# Editing a nanobody against a VapC family toxin

The target was an archaeal VapC family toxin from a type II toxin-antitoxin system (Nitrososphaerota).

Target sequence, possibly a single domain: MPYLLDASALLNIIISRGQKALDVVRGHFVLDLTSYEAGNTLWRLSVLQNKLTIEAVDSTLGVLTKLMEQTKEMNVRNMDLVSIMNVARNERTTFYDSAYIAAAKDRKLTLVTDDGRLSKAASKYVEVRGSAEL

Starting nanobody, numbered sequentially along the chain: QVQLVESGGRLVQTGGSLRLSCAASGDISKINNMGWFRQAPGKEREFVAAINLIFGGTYYADSVAGRFTISRDNAKNTVALQMNSLKPEDTAIYYCAAVVGLGDYRKPSYWGQGTQVTVSS

In silico complex, binder last:
């Protein structure tokens, strides 16, 4: 059964499994915004926080590129934006995080995230798992 | 090169608790995952637990889930394994392990020398 993965889950899987991440992630869903979030996270960790080397970032982006070719992309533009905003309002979460909740709810997918705030909010609407459960 | 040194193994009674520690030194900036494996007499080395040092994700073998907790101490470049509700079958040499760069925490590239844990009835 396919899951919906957010950027935190994808990055955790890539860092923890290396090339084996492809086998773990193949056939699952992501959002159109997921690659932007992942890229920004890697930028912050390397450029602002010095937690990742340039080599590690480039290698991770290489794997991410392959993963995005093997996943199914859901586009926020094809979703009910008012419904997303209602979730954001009710849960006091970002519009971005609420898009994951709304997408998972609409497709009856389990959301896979390692972000504690998103996990807590999403669990009121859908089943939630961490990336380690894959 | 990365060097890993375990400590904390000793004799404990069934139901007891024990905390193992692993200190990493050398080229530690490239370590992305650290973990623990164990080897009982006459058996193959098996995965116990791992932690993703970048994002904090933790992974456990089914046989220890709920009883063992892996954690890190960023200030000391140390990971720890808190072992609760110990059973005689947990008796083994426990090895610290590390993955440098992108790799699978289940197939680490660096190993410590091991620390003996013995659980008596």
């Amino acid at each position: 059964m396919p899951y919906l993965l957010d950027a935190s889950a994808l990055l955790n899987i890539i860092i923890s499994r290396g090339q084996k991440a492809l086998d773990v992630v193949r056939g699952h869903f992501v959002l159109d915004l997921t690659s932007y979030e992942a890229g920004n996270t890697l930028w912050r960790l390397s450029v602002l926080q010095n937690k990742l080397t340039i080599e590690a970032v480039d290698s991770t982006l290489g794997v991410l590129t392959k993963l995005m070719e093997q996943t199914k992309e859901m586009n926020v533009r094809n979703m009910d934006l008012v419904s997303i905003m209602n979730v954001a309002r009710n849960e006091r979460t970002t519009f971005y995080d609420s898009a994951y909740i709304a997408a998972a709810k609409d497709r009856k997918l389990t959301l896979v995230t390692d972000d504690g705030r998103l996990s807590k909010a999403a669990s009121k609407y859908v089943e939630v798992r961490g990336s380690a459960e894959l | 090169q990365v060097q890993l040194v375990e400590s904390g193994g000793r004799l404990v009674q069934t139901g007891g608790s024990l905390r193992l520690s692993c200190a990493a030194s050398g080229d530690i900036s490239k370590i992305n995952n650290m973990g623990w494996f164990r080897q009982a007499p006459g058996k193959e080395r098996e995965f116990v637990a791992a932690i993703n040092l970048i994002f904090g994700g933790t992974y456990y073998a089914d046989s220890v889930a709920g009883r063992f907790t892996i954690s890190r101490d960023n200030a000391k470049n140390t990971v720890a394994l808190q072992m609760n509700s110990l059973k005689p079958e947990d008796t083994a040499i426990y090895y610290c392990a590390a993955v440098v760069g992108l790799g699978d925490y289940r197939k680490p590239s660096y190993w410590g020398q091991g620390t003996q844990v013995t659980v008596s009835s």

Every structure and effect here came from comparing computed models of the interface, and none was measured.

## Gly57Val

With Gly57Val, the nanobody was predicted to bind much more tightly than the starting design. In CDR2, glycine had only grazed the target's Asn12, whereas valine packed against it, plausibly filling empty space. Despite lost packing between binder Asn32 and target Ile15, and between binder Phe55 and target Thr41, this variant became the current lead.

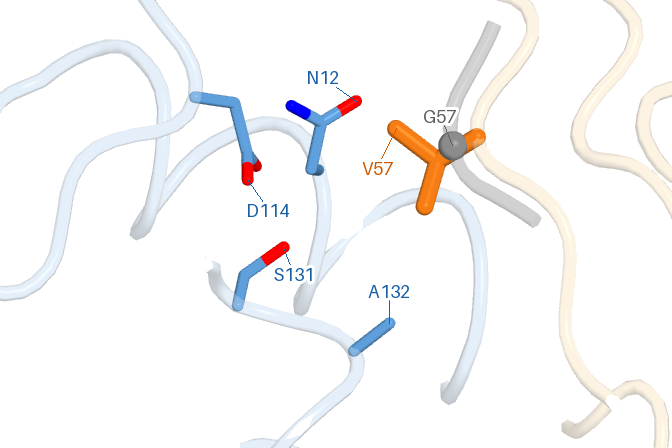
Gly57Val near target Asn12 and Asp114, with the old side chain gray, the new one orange and target residues blue. In every panel, a dashed line is a polar contact in that particular model; some don't hold up in repeat predictions, and the text doesn't count them.

## Gly103Ser

Given Gly103Ser, predicted binding dropped below the current lead's. This CDR3 glycine had made a backbone-to-backbone hydrogen bond with the target's Gly18; serine lost it and merely brushed the surface. Glycine can adopt backbone angles that other residues find costly, and the bond may have depended on that. We kept glycine.

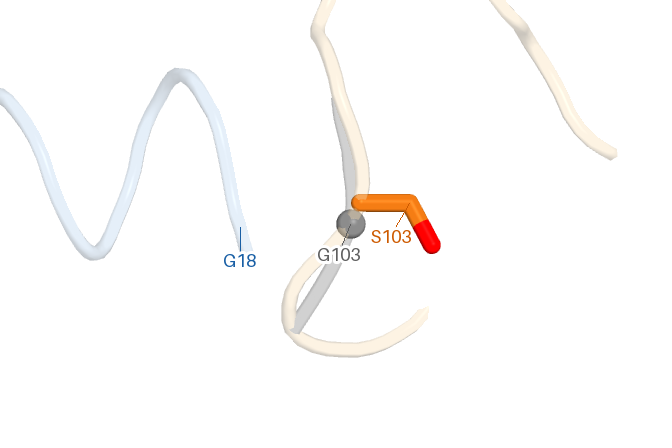
Gly103Ser beside target Gly18.

## Asn33Phe

Asn33Phe yielded a binder expected to grip far less firmly. The CDR1 asparagine had hydrogen-bonded to the backbone of target Ile15, which a bulky phenyl ring cannot do. The variant had no reliable pose, so we could not see what replaced that contact. Asparagine stayed.

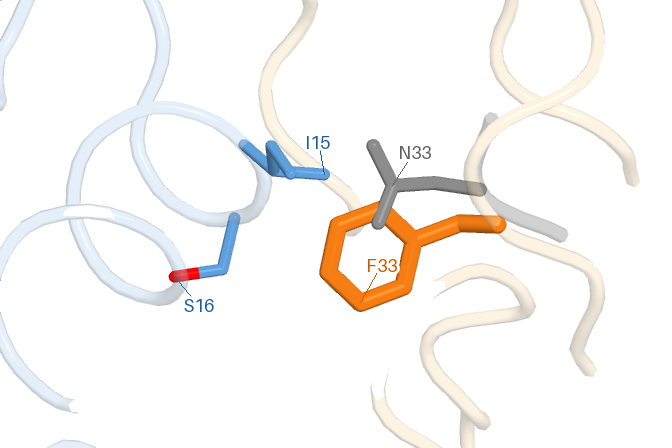
Asn33Phe beside target Ile15 and Ser16.

## Thr58Val + Leu102Tyr

For Thr58Val + Leu102Tyr, computed affinity declined sharply. Position 58 in CDR2 hardly reached target Ala132 either way. In CDR3, Leu102 had packed against target Ile14, Ile15 and Ser59; tyrosine kept Ile15 and hydrogen-bonded to Thr60 and the backbones of Ala56 and Gly18. Meanwhile, binder Gly103 lost its own bond to Gly18. So new hydrogen bonds did not guarantee a gain, though this variant could not apportion the blame. Neither edit was kept.

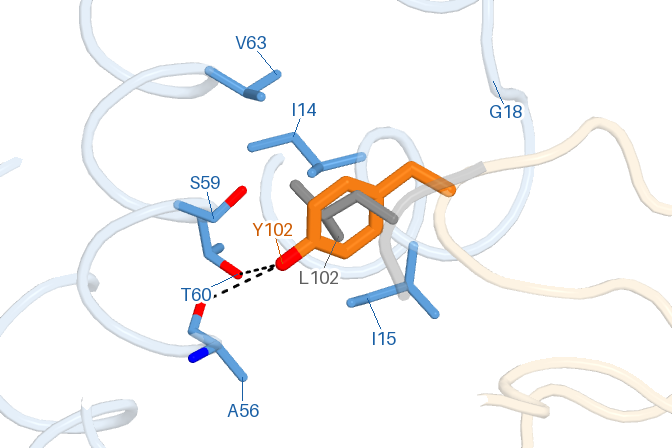
Leu102Tyr with target Ile14, Ile15, Gly18, Ala56, Ser59 and Thr60.

## Ser29Leu

With Ser29Leu, the modelled binder held the target more tightly. The CDR1 serine had scarcely met target Thr53, while leucine packed against both Thr53 and Lys51. Binder Ile54 also picked up target Leu45. A larger nonpolar side chain probably covered more of this target loop, and the variant became the current lead.

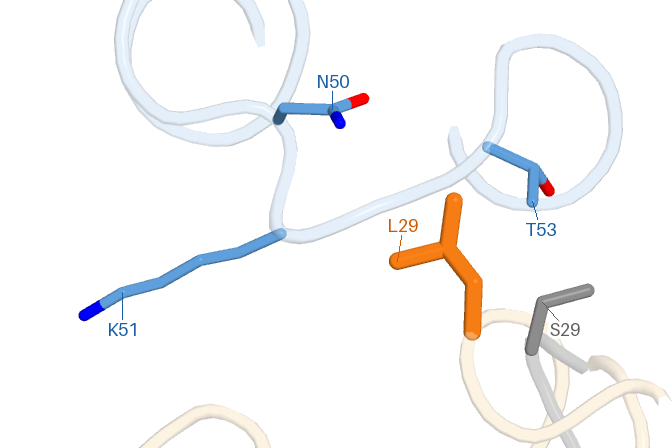
Ser29Leu near target Asn50, Lys51 and Thr53.

## Phe55Val

Predicted binding fell steeply with Phe55Val. Look at what the CDR2 ring had been touching: target Leu11, Asn12, Ile15, Thr41 and Leu45, a largely nonpolar helical patch. Valine only skimmed Asn12. Being hydrophobic was apparently insufficient without the reach to fill that space, so phenylalanine remained.

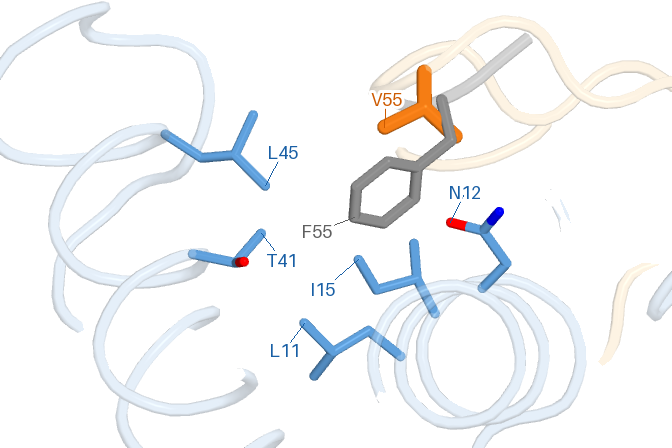
Phe55Val with target Leu11, Asn12, Ile15, Thr41 and Leu45.

## Leu29Ile + Asn32Leu

Leu29Ile + Asn32Leu gave a firmer predicted grip. In CDR1, Ile29 kept target Thr53 but let go of Lys51. Asn32 had by now only glancing contact with target Ile15, Leu52 and Ala56, and leucine packed properly on Ile15. That nonpolar pairing was a plausible source of the gain, but the edits were not separated. Both went into the current lead.

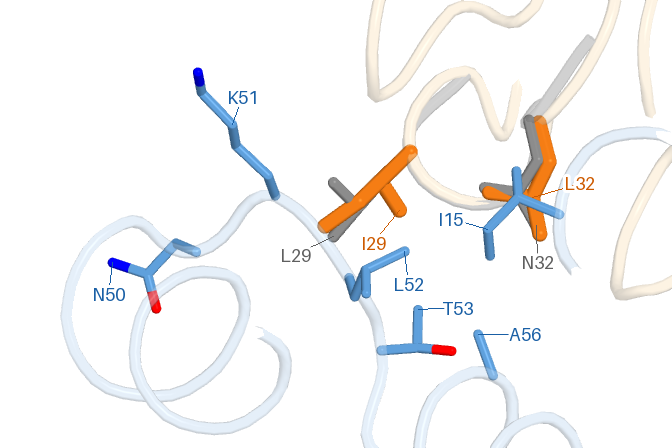
Leu29Ile + Asn32Leu near target Ile15, Lys51, Leu52, Thr53 and Ala56.

## Asp104Ile + Arg106Gln

For Asp104Ile + Arg106Gln, modelled affinity declined greatly. In CDR3, Asp104 had packed on target Arg17 and formed a salt bridge with it; isoleucine instead packed and made a backbone hydrogen bond at Ser16. Gln106 removed a positive charge near Arg17 but found no stable contact. Elsewhere, binder Leu32, Ile54 and Leu102 each lost some packing. We could not pin the decline on either edit, and both were discarded.

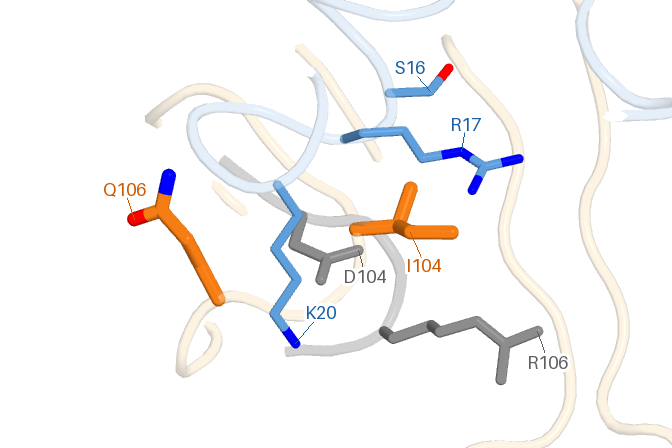
Asp104Ile + Arg106Gln near target Ser16, Arg17 and Lys20.

## Asn52His

With Asn52His, the nanobody was predicted to bind far more loosely. This CDR2 asparagine had packed on target Ile15 and hydrogen-bonded to Ser16; histidine retained only the packing. Binder Asn33 switched its hydrogen bond from Ile15 to Ser16, and binder Ile54 lost Ile15. The larger ring seemed to disturb a closely fitted network, so we kept asparagine.

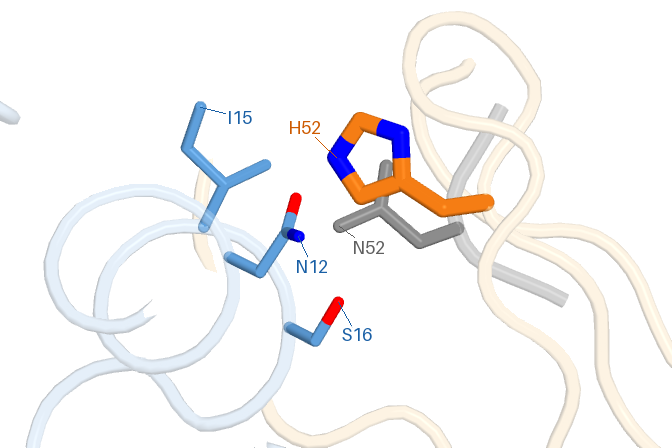
Asn52His beside target Asn12, Ile15 and Ser16.

## Leu32Glu

Given Leu32Glu, expected binding dropped. Both side chains packed on target Ile15, so the contacts alone did not explain it. A likely cost was partly burying a charge against a nonpolar residue. Leucine stayed.

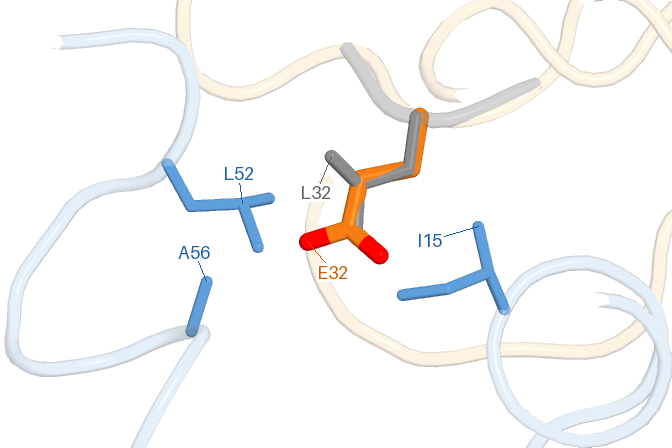
Leu32Glu near target Ile15, Leu52 and Ala56.

## Gly103Leu

Gly103Leu weakened the computed grip. Like serine earlier, leucine lost the backbone bond to target Gly18 and only grazed the stretch from Ile15 to Gly18. Neighbouring binder Leu102 traded Gly18 for Val63. Polar or nonpolar, a side chain here seemed to displace the loop, and glycine was retained.

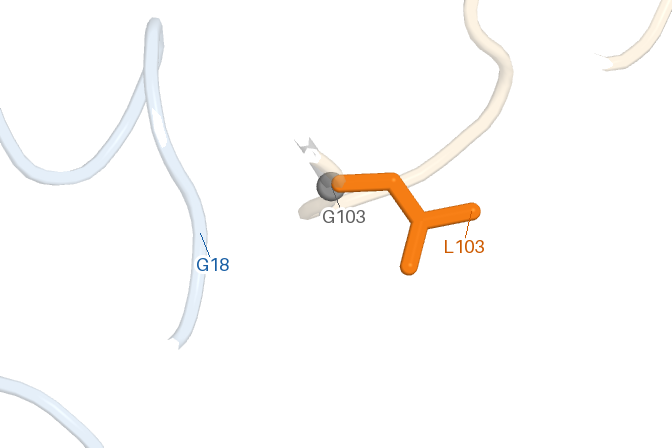
Gly103Leu beside target Gly18.

## Gly103Pro

For Gly103Pro, predicted affinity fell a long way. The bond to target Gly18 vanished again, and binder Leu102 exchanged Gly18 for Thr60. Proline restricts the backbone and lacks an amide hydrogen to donate, which may explain the heavier penalty. The current lead stood.

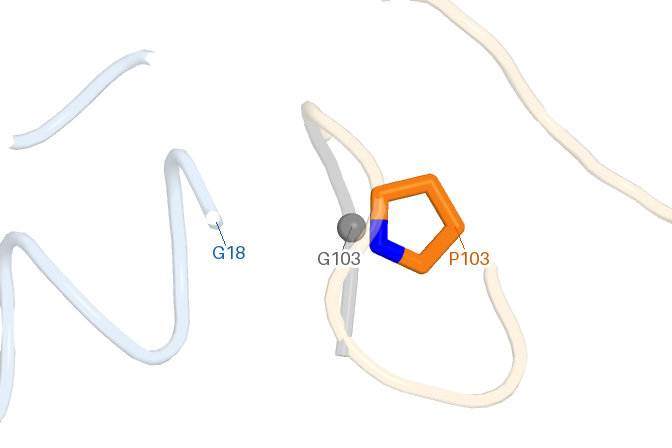
Gly103Pro beside target Gly18.

## Phe55Pro + Leu102His

With Phe55Pro + Leu102His, modelled binding was much looser, and no dependable pose emerged. Phe55 had covered the target's Leu11 and Leu45 patch, and Leu102 had packed on target Ile14, Ile15, Gly18 and Ser59. Proline is short and histidine more polar, so either might have undone that packing. We kept neither.

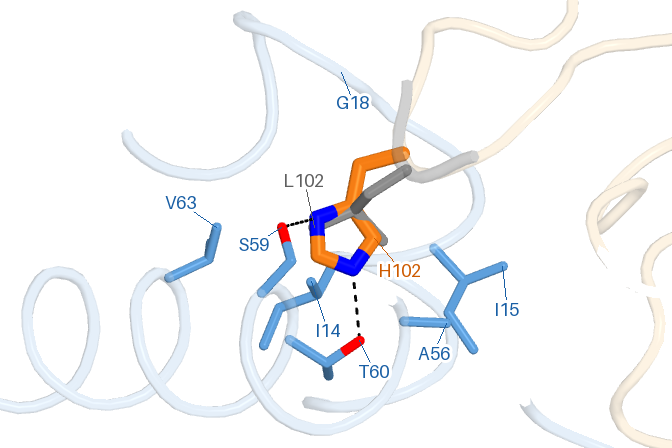
Leu102His with target Ile14, Ile15, Gly18 and Ser59.

## Asp104Tyr

Given Asp104Tyr, predicted binding stayed about level. Tyrosine gave up the salt bridge but still packed on target Arg17 and also reached Lys20, while binder Arg106 no longer sat near Arg17's like charge. These changes may have balanced out. Notice that the salt bridge was replaceable, so its loss alone need not explain the earlier Asp104Ile + Arg106Gln result. With no clear gain, aspartate remained.

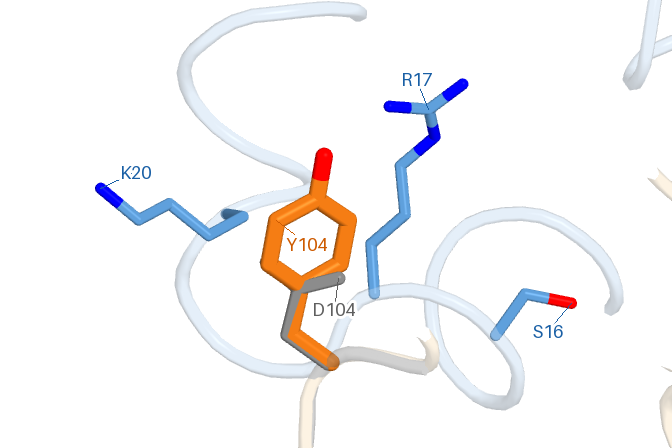
Asp104Tyr near target Ser16, Arg17 and Lys20.

## Phe55Gln + Tyr59Met

Phe55Gln + Tyr59Met yielded a far weaker predicted grip, with no trustworthy pose. Glutamine put a polar group where the ring had met a mostly nonpolar patch. Also in CDR2, Tyr59 had packed on target Ser16 and Ala132 and hydrogen-bonded to Ser16, a bond methionine would be unlikely to reproduce. Their separate costs were unknown, and both edits were dropped.

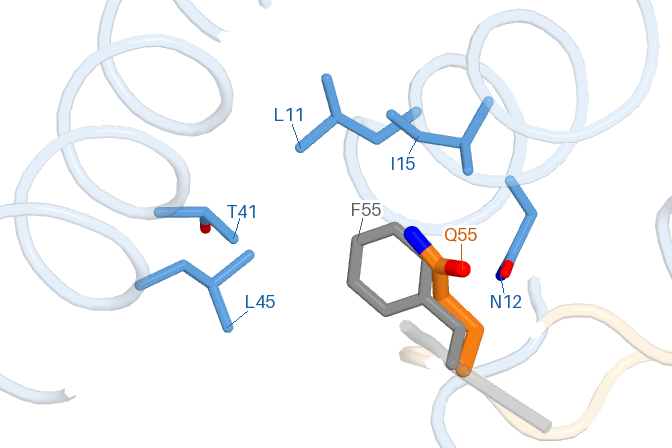
Phe55Gln, laid onto the earlier design's pose, with target Leu11, Asn12, Ile15, Thr41 and Leu45.

## Leu102Tyr

For Leu102Tyr alone, computed affinity declined. Tyrosine kept target Ile15, Gly18 and Ser59 but swapped Ile14 for Val63. Binder Gly103 lost its bond to Gly18, as it had with Thr58Val + Leu102Tyr, and binder Tyr59 lost its bond to Ser16. The ring probably shifted the neighbouring backbone, so leucine stayed.

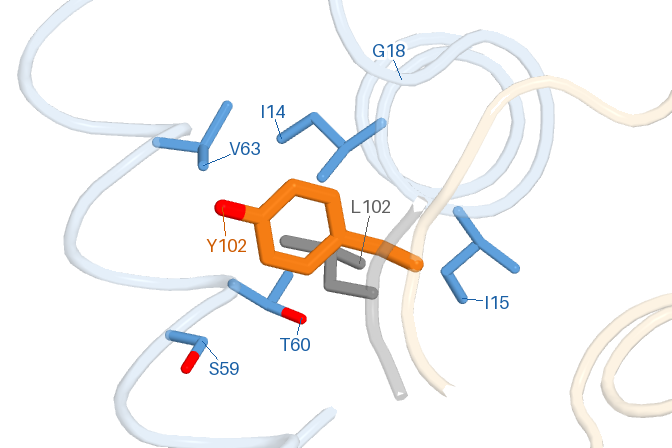
Leu102Tyr with target Ile14, Ile15, Gly18, Ser59 and Val63.

## The resulting design

The best design carried Ser29Ile + Asn32Leu + Gly57Val. Its interface was modelled with confidence, and it was predicted to bind far better than the start.

Final sequence: QVQLVESGGRLVQTGGSLRLSCAASGDIIKILNMGWFRQAPGKEREFVAAINLIFGVTYYADSVAGRFTISRDNAKNTVALQMNSLKPEDTAIYYCAAVVGLGDYRKPSYWGQGTQVTVSS

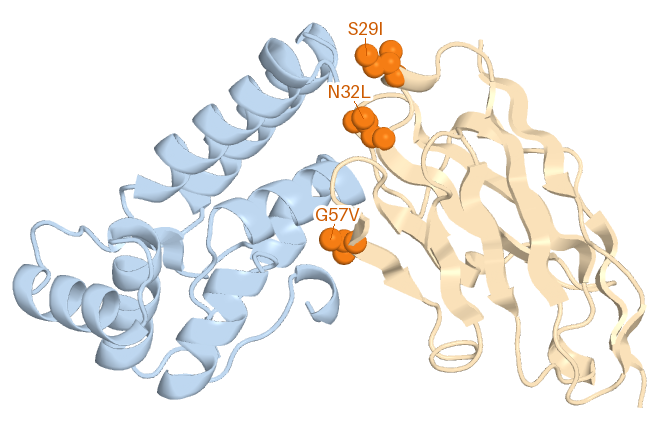
The whole final complex, with the target pale blue, the binder pale orange and side chains differing from the start as orange spheres.

## What this target wanted from a binder

The predictions favored nonpolar packing around the target's Ile15. On the binder, that meant a large ring at Phe55 and aliphatic side chains at Leu32, Ile54 and Leu102. They also favored Val57 against target Asn12, and leucine or isoleucine at binder position 29 against target Thr53.

Alongside that packing, the favored designs kept precise hydrogen bonds: compact Asn33 to the target's Ile15 backbone, Asn52 and Tyr59 to Ser16, and the backbones of Tyr105 and Gly103 to Ser16 and Gly18, respectively. Tyr59 was never edited alone, and Ile54 and Tyr105 never at all. Binder position 104 accepted either aspartate or tyrosine against target Arg17.

Finally, the predictions argued against shrinking Phe55, putting a negative charge at position 32, placing rings at 33, 52 or 102, and replacing Gly103. Added bulk helped where a small residue had barely reached the target, and tended to hurt where it disrupted an existing hydrogen bond.